Biochemist: The starting design is a 77-residue minibinder against a type II toxin-antitoxin system PemK/MazF family toxin from Gammaproteobacteria.

Target: MLKFQPKANTIVMCDFKGFIVPEMVKNRPALVIKKNNQNAKLVTILPISTTKPEPMSEMHIPIAGPIDGKEAWIKCDMLTTVCIERLDRLKIRKDNKNEWVVKSLEDETFELVKKTIAKYFNF

Starting binder: GITVSSNFRASKKAQDKLNKILKKYKGKDSKEVTLDGKKYRVIPRSSKKFANTEMNNFVIKDGDDVVGAVLITRKKQ

The two are predicted to dock like this:
């Protein structure tokens, strides 16, 4: 688990244990949207899913999956605040070893994410 | 096969036109496309290959505003 808040646009693993279907309920990548400025243990995130949304909408931003090369979707309608104890760095397998990596979206894609959140909330 | 995943919203005809263009596009330069009578720039971004799969990401701009993203996934059998 992380000891410090990750910065915005960091892709992390999030343990959604205790959430209830149809919420995200598995250990899945998440995109950090904002660090909480008043509580250093809280961050606000969006989950990243490998399940194709049906129907697709403008709230679902497609990306290449950050760890396994599958199609993935940032679910901009599922903004969630979590404790950093749910978070860890991304882990990939390389040369029969697990490696921790840091990944982020390209700036223009993160800009689209922020605009899509604002649109979802009618801001 | 080729799959298209997009958060860009437009008419069915505009969506089909855009998808057809992007399924064929292999360039690295931006491309102007008219969709529903409005001009957009389509900009290739990341490309990723692994195993039998290639993924190409595009952003759609209206002027300076990013208004959509499209992922083209090409799977060889």
């Amino acid at each position: 688990m992380l000891k410090f808040q990750p910065k915005a646009n960091t892709i992390v693993m999030c343990d959604f244990k205790g959430f209830i279907v149809p919420e995200m309920v598995k250990n899945r990548p998440a995109l950090v949207i904002k660090k909480n400025n008043q509580n250093a243990k809280l961050v606000t995130i969006l989950p990243i899913s490998t399940t194709k949304p049906e129907p697709m909408s403008e709230m679902h931003i497609p990306i290449a999956g950050p760890i396994d090369g599958k199609e993935a979707w940032i679910k901009c309608d599922m903004l969630t605040t979590v404790c950093i104890e749910r978070l860890d760095r991304l882990k990939i397998r390389k040369d029969n070893k697990n490696e921790w990596v840091v990944k982020s979206l390209e700036d223009e894609t993160f800009e689209l994410v922020k605009k899509t959140i604002a649109k979802y909330f009618n801001f | 096969g080729i799959t298209v995943s997009s958060n860009f919203r437009a008419s069915k005809k505009a969506q089909d036109k855009l998808n057809k263009i992007l399924k064929k596009y292999k360039g690295k330069d931006s491309k102007e496309v008219t969709l529903d009578g409005k001009k957009y720039r389509v900009i290739p971004r990341s490309s990723k290959k692994f195993a039998n799969t290639e993924m190409n990401n595009f952003v759609i701009k209206d002027g300076d505003d990013v208004v959509g993203a499209v992922l083209i996934t090409r799977k060889k059998q």

How does it sit?

Structural biologist: Every structure and binding effect here is computed, and none is measured. The binder lays its strands across the target. Its S5, M55 and L71 cover the target's P62 to A64 stretch and nearby G69, K70, E71 and W73, while its T3 and T73 hydrogen-bond to target E71. Along a target helix, binder R45 and K61 form salt bridges with E108, and binder D65 with K115.

Biochemist: Binder M55 rests against target A64, G69, K70 and E71, and binder G68 grazes target L112. Is M55Y/G68M a gain-of-affinity variant?

Structural biologist: No, predicted affinity falls sharply, and no reliable pose emerges. Both substitutions add bulk, so crowding is plausible, but either could be responsible.

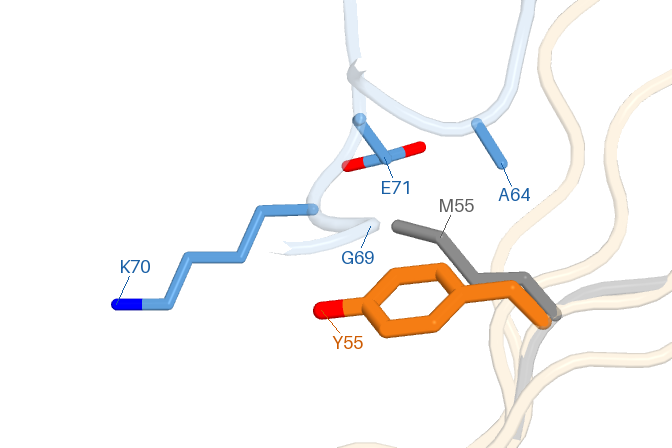
M55Y beside target A64, G69, K70 and E71, with the old side chain gray, the new one orange and target residues blue. Only one of the repeated predictions is pictured each time, with dashes for its possible hydrogen bonds; the discussion ignores those that don't recur across predictions.

Biochemist: Binder L71 lies on target P62, I63 and E71, and binder T73 hydrogen-bonds to that glutamate. True or false: L71I/T73D changes binding very little compared with the parent.

Structural biologist: False; predicted binding deteriorates. Isoleucine keeps leucine's contacts, but aspartate replaces the hydrogen bond with a negative charge beside target E71. Binder T3 also loses its bond to that glutamate, though S5 gains one. Repulsion is the likelier explanation.

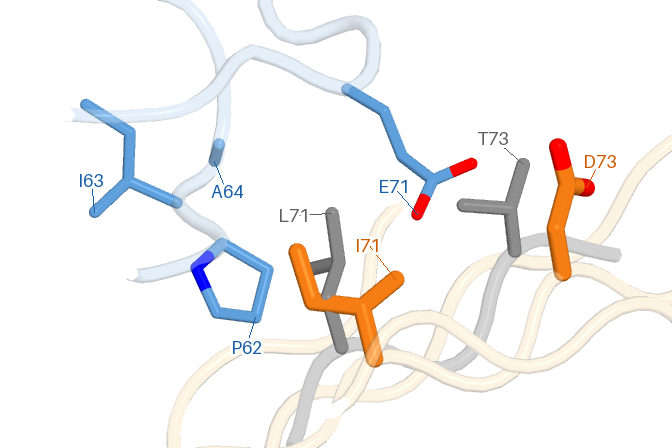
L71I/T73D with target P62, I63, A64 and E71.

Biochemist: Binder N57 only brushes target P62, E106 and T109, and binder A69 brushes I61, P62 and L112. Can N57Q/A69L out-bind the parent?

Structural biologist: No, it is predicted to fall short. Glutamine stays in light contact, while leucine settles against target P62, T109 and L112. However, binder S46, V59 and L71 lose contacts with target E106, E108 and E71, respectively. The added bulk may shift the strands out of place.

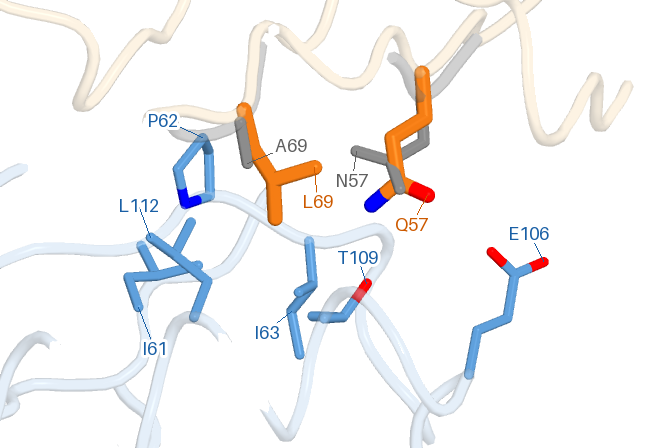
N57Q/A69L with target I61, P62, I63, E106, T109 and L112.

Biochemist: Binder T3 hydrogen-bonds to target E71, and binder R45 touches E106 and pairs with E108. Is binding worse or better with T3I/R45L?

Structural biologist: Much worse in the prediction, with no dependable pose. Both substitutions remove a polar partner for a target glutamate, which probably leaves those acidic groups poorly satisfied.

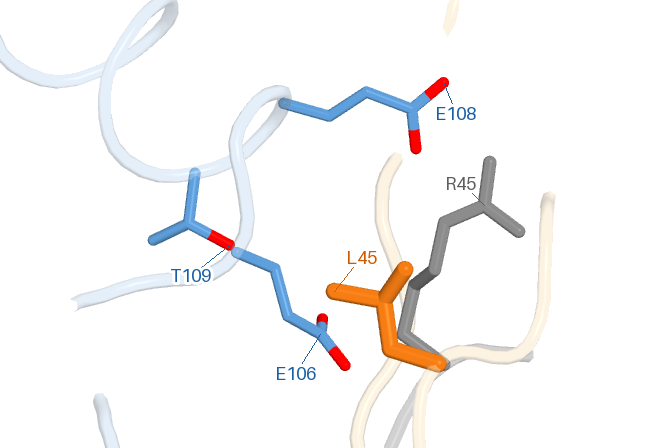
R45L laid onto the parent's pose, with target E106, E108 and T109.

Biochemist: Binder S5 sits against target P62 and hydrogen-bonds to W73, while binder N57 makes only glancing contacts. Is binding diminished in S5V/N57R?

Structural biologist: Yes, predicted binding is greatly diminished, and the binder finds no convincing placement. Valine lacks serine's hydrogen-bonding hydroxyl, and arginine may be too long for its space. I cannot separate the two.

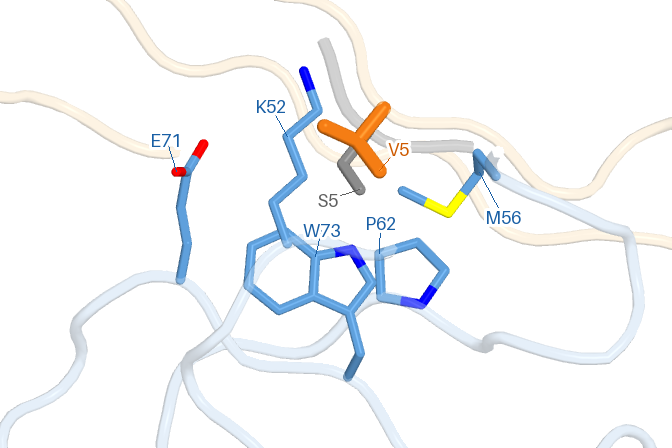
S5V with target K52, M56, P62, E71 and W73.

Biochemist: Binder R9, in a loop, leans on target E58, and R45 still pairs with target E108. Does R9Y/R45W gain affinity?

Structural biologist: No, computed affinity drops steeply, again without a trustworthy pose. Tryptophan cannot form R45's salt bridge, a likely cost, though the tyrosine may contribute too.

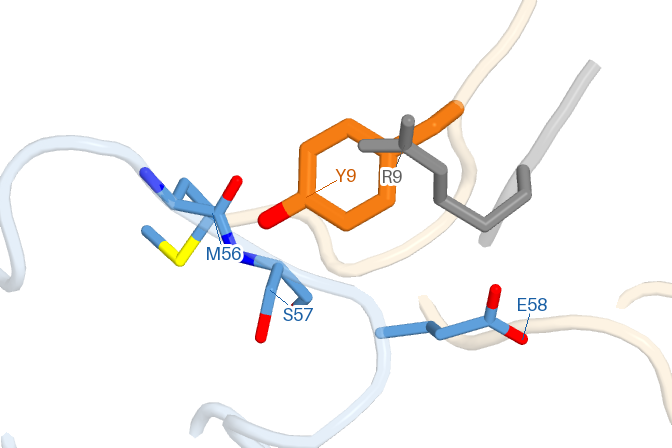
R9Y with target M56, S57 and E58.

Biochemist: Binder A51, in a loop, has no steady target contact, and binder V59 rests on target E108. True or false: A51K/V59I makes little difference to binding.

Structural biologist: False; predicted binding improves, and this becomes the parent. Lysine makes no steady contact either, and isoleucine still rests on target E108, so the contacts don't explain the gain. A snugger fit from isoleucine, or lysine's attraction to an acidic surface, might contribute.

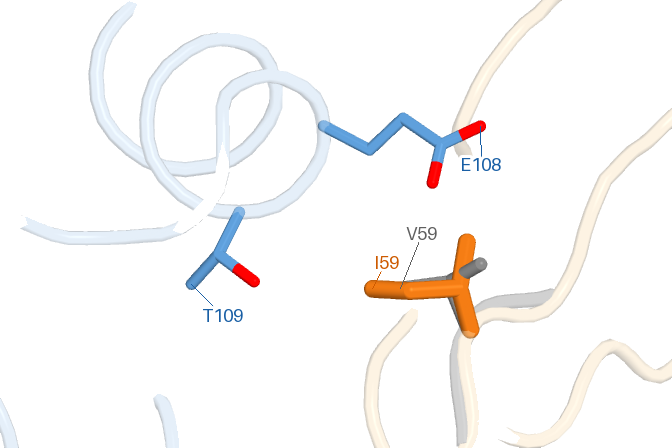
V59I with target E108 and T109.

Biochemist: Binder S6 skims target M56 and P62. Binder N7 touches target E58 and I61 and hydrogen-bonds to the E58 backbone. Can S6Y/N7I out-bind the new parent?

Structural biologist: No, it falls far short in the prediction. Tyrosine still only skims the surface. Isoleucine spreads along target E58 to P62 but cannot keep asparagine's hydrogen bond, and binder S5 loses its bond to target W73. Broader contact, and a new backbone bond from binder V66 to target K115, apparently fail to compensate.

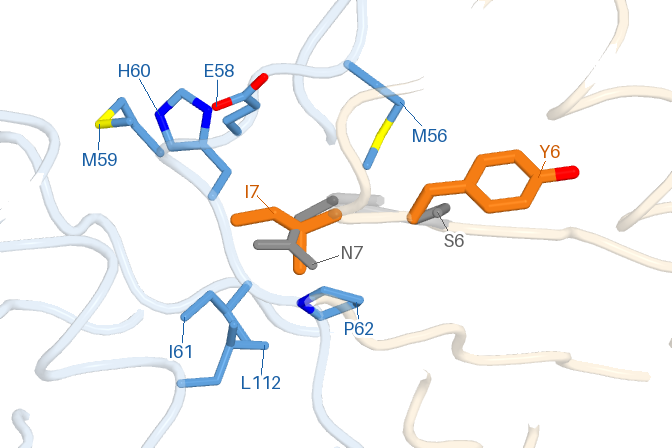
S6Y/N7I with target M56, E58, M59, H60, I61, P62 and L112.

Biochemist: Binder N57 lies loosely near target P62, E106 and T109, and binder K61 forms a salt bridge with E108. Is binding worse or better with N57Q/K61R?

Structural biologist: Neither; the prediction is about unchanged, and the parent stays. Glutamine now hydrogen-bonds to target T109 and the P62 backbone, but arginine hardly reaches E108 and loses the salt bridge. Gains and losses may cancel. The tie also makes A69L the stronger suspect in N57Q/A69L.

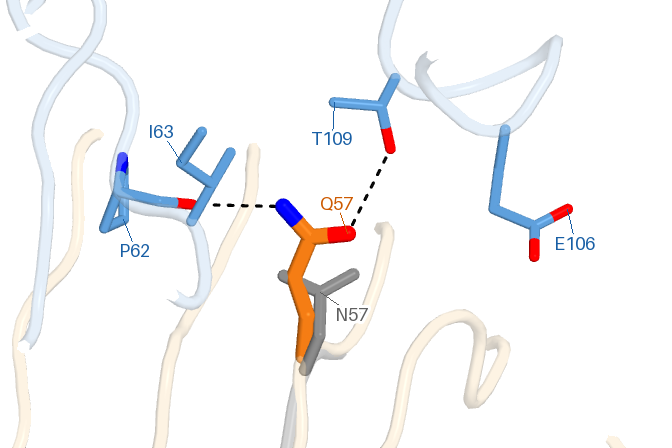
N57Q with target P62, I63, E106 and T109.

Biochemist: Binder R45 pairs with target E108, and binder L71 covers target P62, I63 and E71. Is binding diminished in R45F/L71E?

Structural biologist: Yes, severely, by the prediction, with no credible pose. Phenylalanine cannot make the salt bridge, and the new glutamate would face a hydrophobic patch and the target's own E71. Either could be costly.

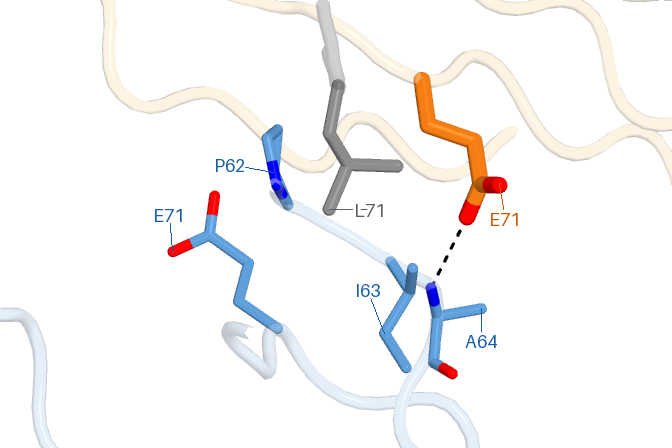
Binder L71E with target P62, I63, A64 and E71.

Biochemist: Binder R9 leans on target E58, and binder T53 just reaches target G69. Is R9E/T53V a gain-of-affinity variant?

Structural biologist: Yes, predicted affinity improves, and both substitutions carry forward. Valine sits against target G69, and binder L71 gains contact with target A64 as binder K48 gives up its packing there. Closer nonpolar packing may explain the gain. The new glutamate lies near target E58, a like charge, so the contacts don't show how it would help.

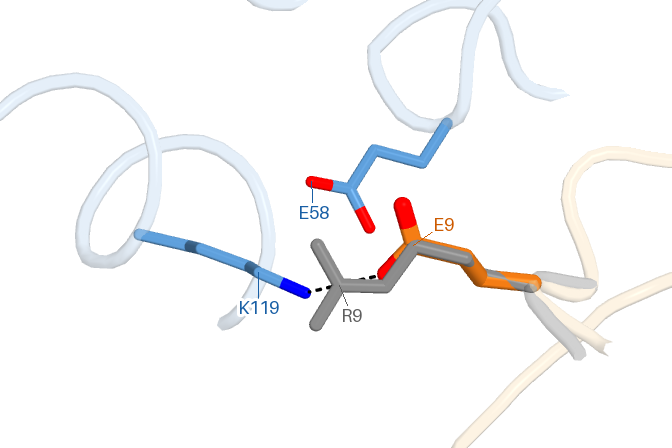
R9E with target E58 and K119.

Biochemist: Binder M55 spans target A64, G69, K70 and E71, and binder G68 is just within reach of L112. True or false: M55Q/G68A binds much like this parent.

Structural biologist: False; modelled binding deteriorates. Alanine adds little contact. Glutamine hydrogen-bonds to the target's G69 backbone but lets go of K70 and E71, and binder T3 and S5 lose their hydrogen bonds. Methionine's flexible, nonpolar chain probably fits this surface better.

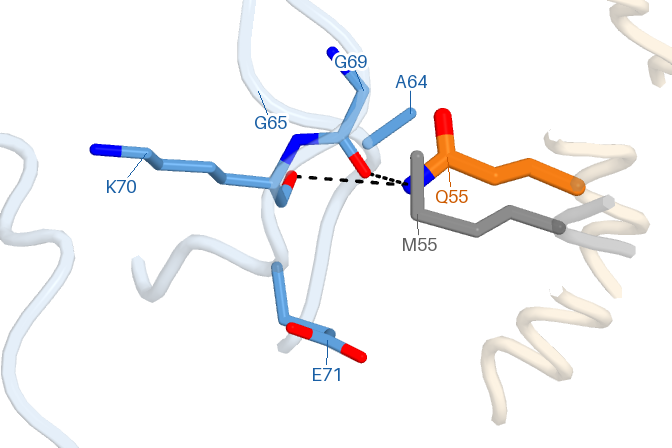
M55Q with target A64, G65, G69, K70 and E71.

Biochemist: Binder F50 lies over target D68 and G69, beside the patch under M55. Can F50Y/M55Q out-bind the parent?

Structural biologist: No, it is predicted to fall well short. Tyrosine keeps phenylalanine's contacts, whereas glutamine again bonds to the target's G69 backbone and abandons K70 and E71. That repeated loss points toward M55Q.

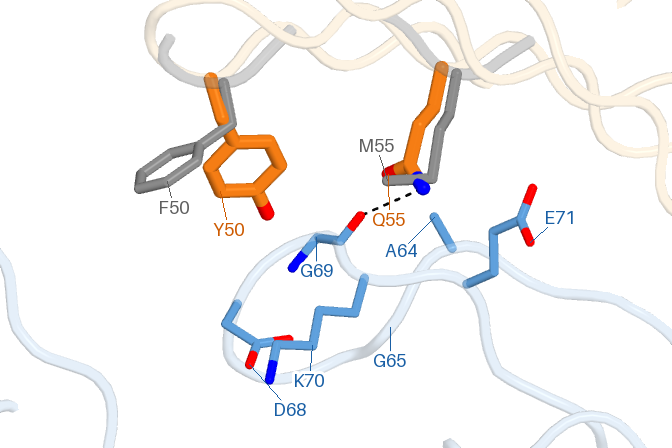
F50Y/M55Q with target A64, G65, D68, G69, K70 and E71.

Biochemist: Binder T3 hydrogen-bonds to target E71, and binder V66 sits on E108 and L112. Is binding worse or better with T3S/V66P?

Structural biologist: Neither; predicted binding is about level, so the parent stays. Serine retains a hydroxyl and the hydrogen bond. Proline keeps target L112 and trades E108 for E111 and K115, apparently an even exchange along the helix.

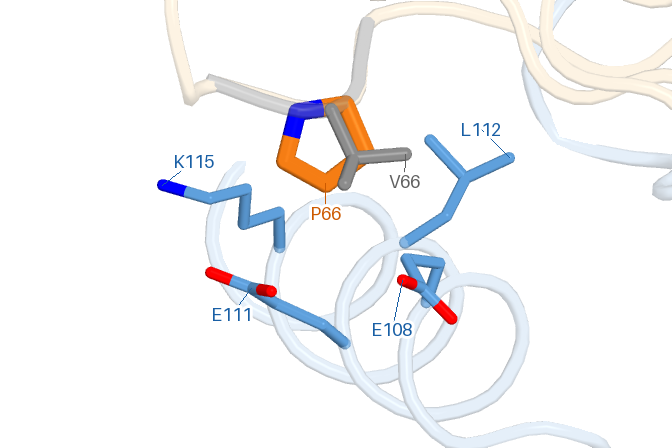
V66P with target E108, E111, L112 and K115.

Biochemist: Binder F50 covers target D68 and G69, and binder V66 touches E108 and L112. Is binding diminished in F50Y/V66P?

Structural biologist: No, predicted binding is essentially undiminished, though no better, and the parent is kept. Tyrosine holds the same contacts, and proline shifts along the helix as before. F50Y appears tolerated, which further implicates M55Q in the F50Y/M55Q result.

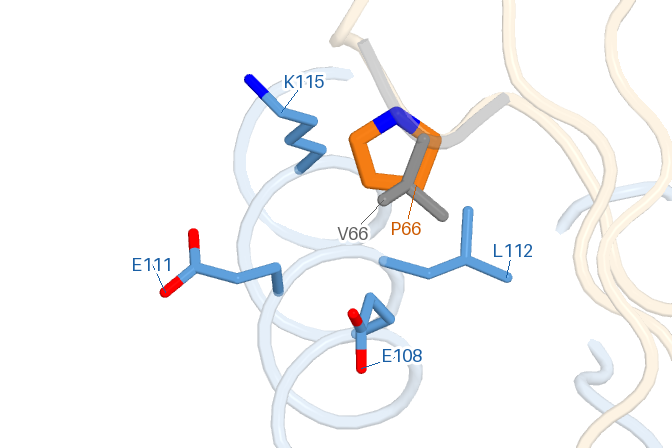
V66P beside target E108, E111, L112 and K115.

Biochemist: Binder S46 lightly touches target E106, and binder I59 rests on E108. Does S46R/I59K gain affinity?

Structural biologist: No, predicted affinity is far lower. Arginine scarcely meets target E106. Lysine leaves E108 to hydrogen-bond with T109, and binder K61 stops packing against E108. Neither new charge forms a salt bridge, and losing the branched, nonpolar side chain at 59 probably hurts.

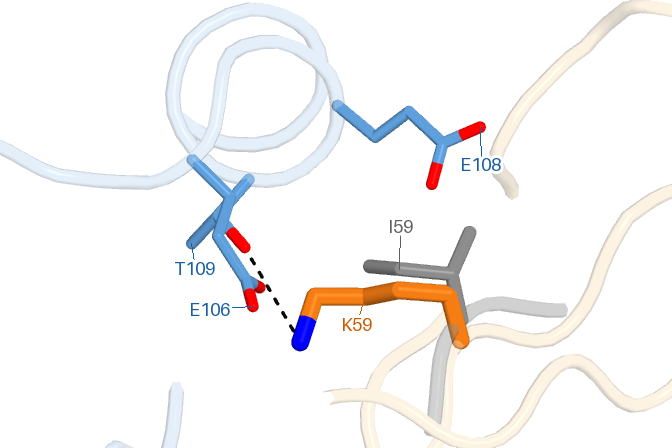
I59K with target E106, E108 and T109.

Biochemist: Which design comes out best overall?

Structural biologist: The one carrying R9E/A51K/T53V/V59I, which is predicted to bind better than the start and has a confidently modelled interface.

Final binder: GITVSSNFEASKKAQDKLNKILKKYKGKDSKEVTLDGKKYRVIPRSSKKFKNVEMNNFIIKDGDDVVGAVLITRKKQ

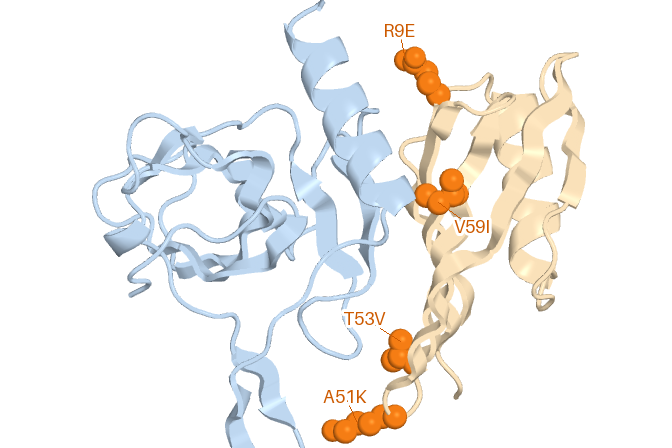
The whole final complex, with the target pale blue, the binder pale orange and the side chains that differ from the start as orange spheres.

Biochemist: What does this target want from a binder?

Structural biologist: The predictions favor nonpolar contact surrounded by well-placed polar partners. Substitutions came in pairs, so each preference is an inference.

Over the target's P62 to A64 stretch and G69 loop, they favor binder M55 and L71, with valine at 53 and an aromatic ring at 50. Target E71 suits hydroxyls at binder 3 and 73, while binder S5 and N7 supply hydrogen bonds to target W73 and the E58 backbone. Along the helix, they favor binder R45 and K61 for target E108, D65 for K115, isoleucine at 59, and valine or proline at 66.

They disfavor acidic side chains facing target E71, hydrophobic replacements for binder T3, S5, N7 or R45, glutamine or tyrosine at 55, lysine at 59, and bulk at binder 68 or 69. An extra contact or a nearby opposite charge seems worth little if it displaces the interactions already holding the strands in place.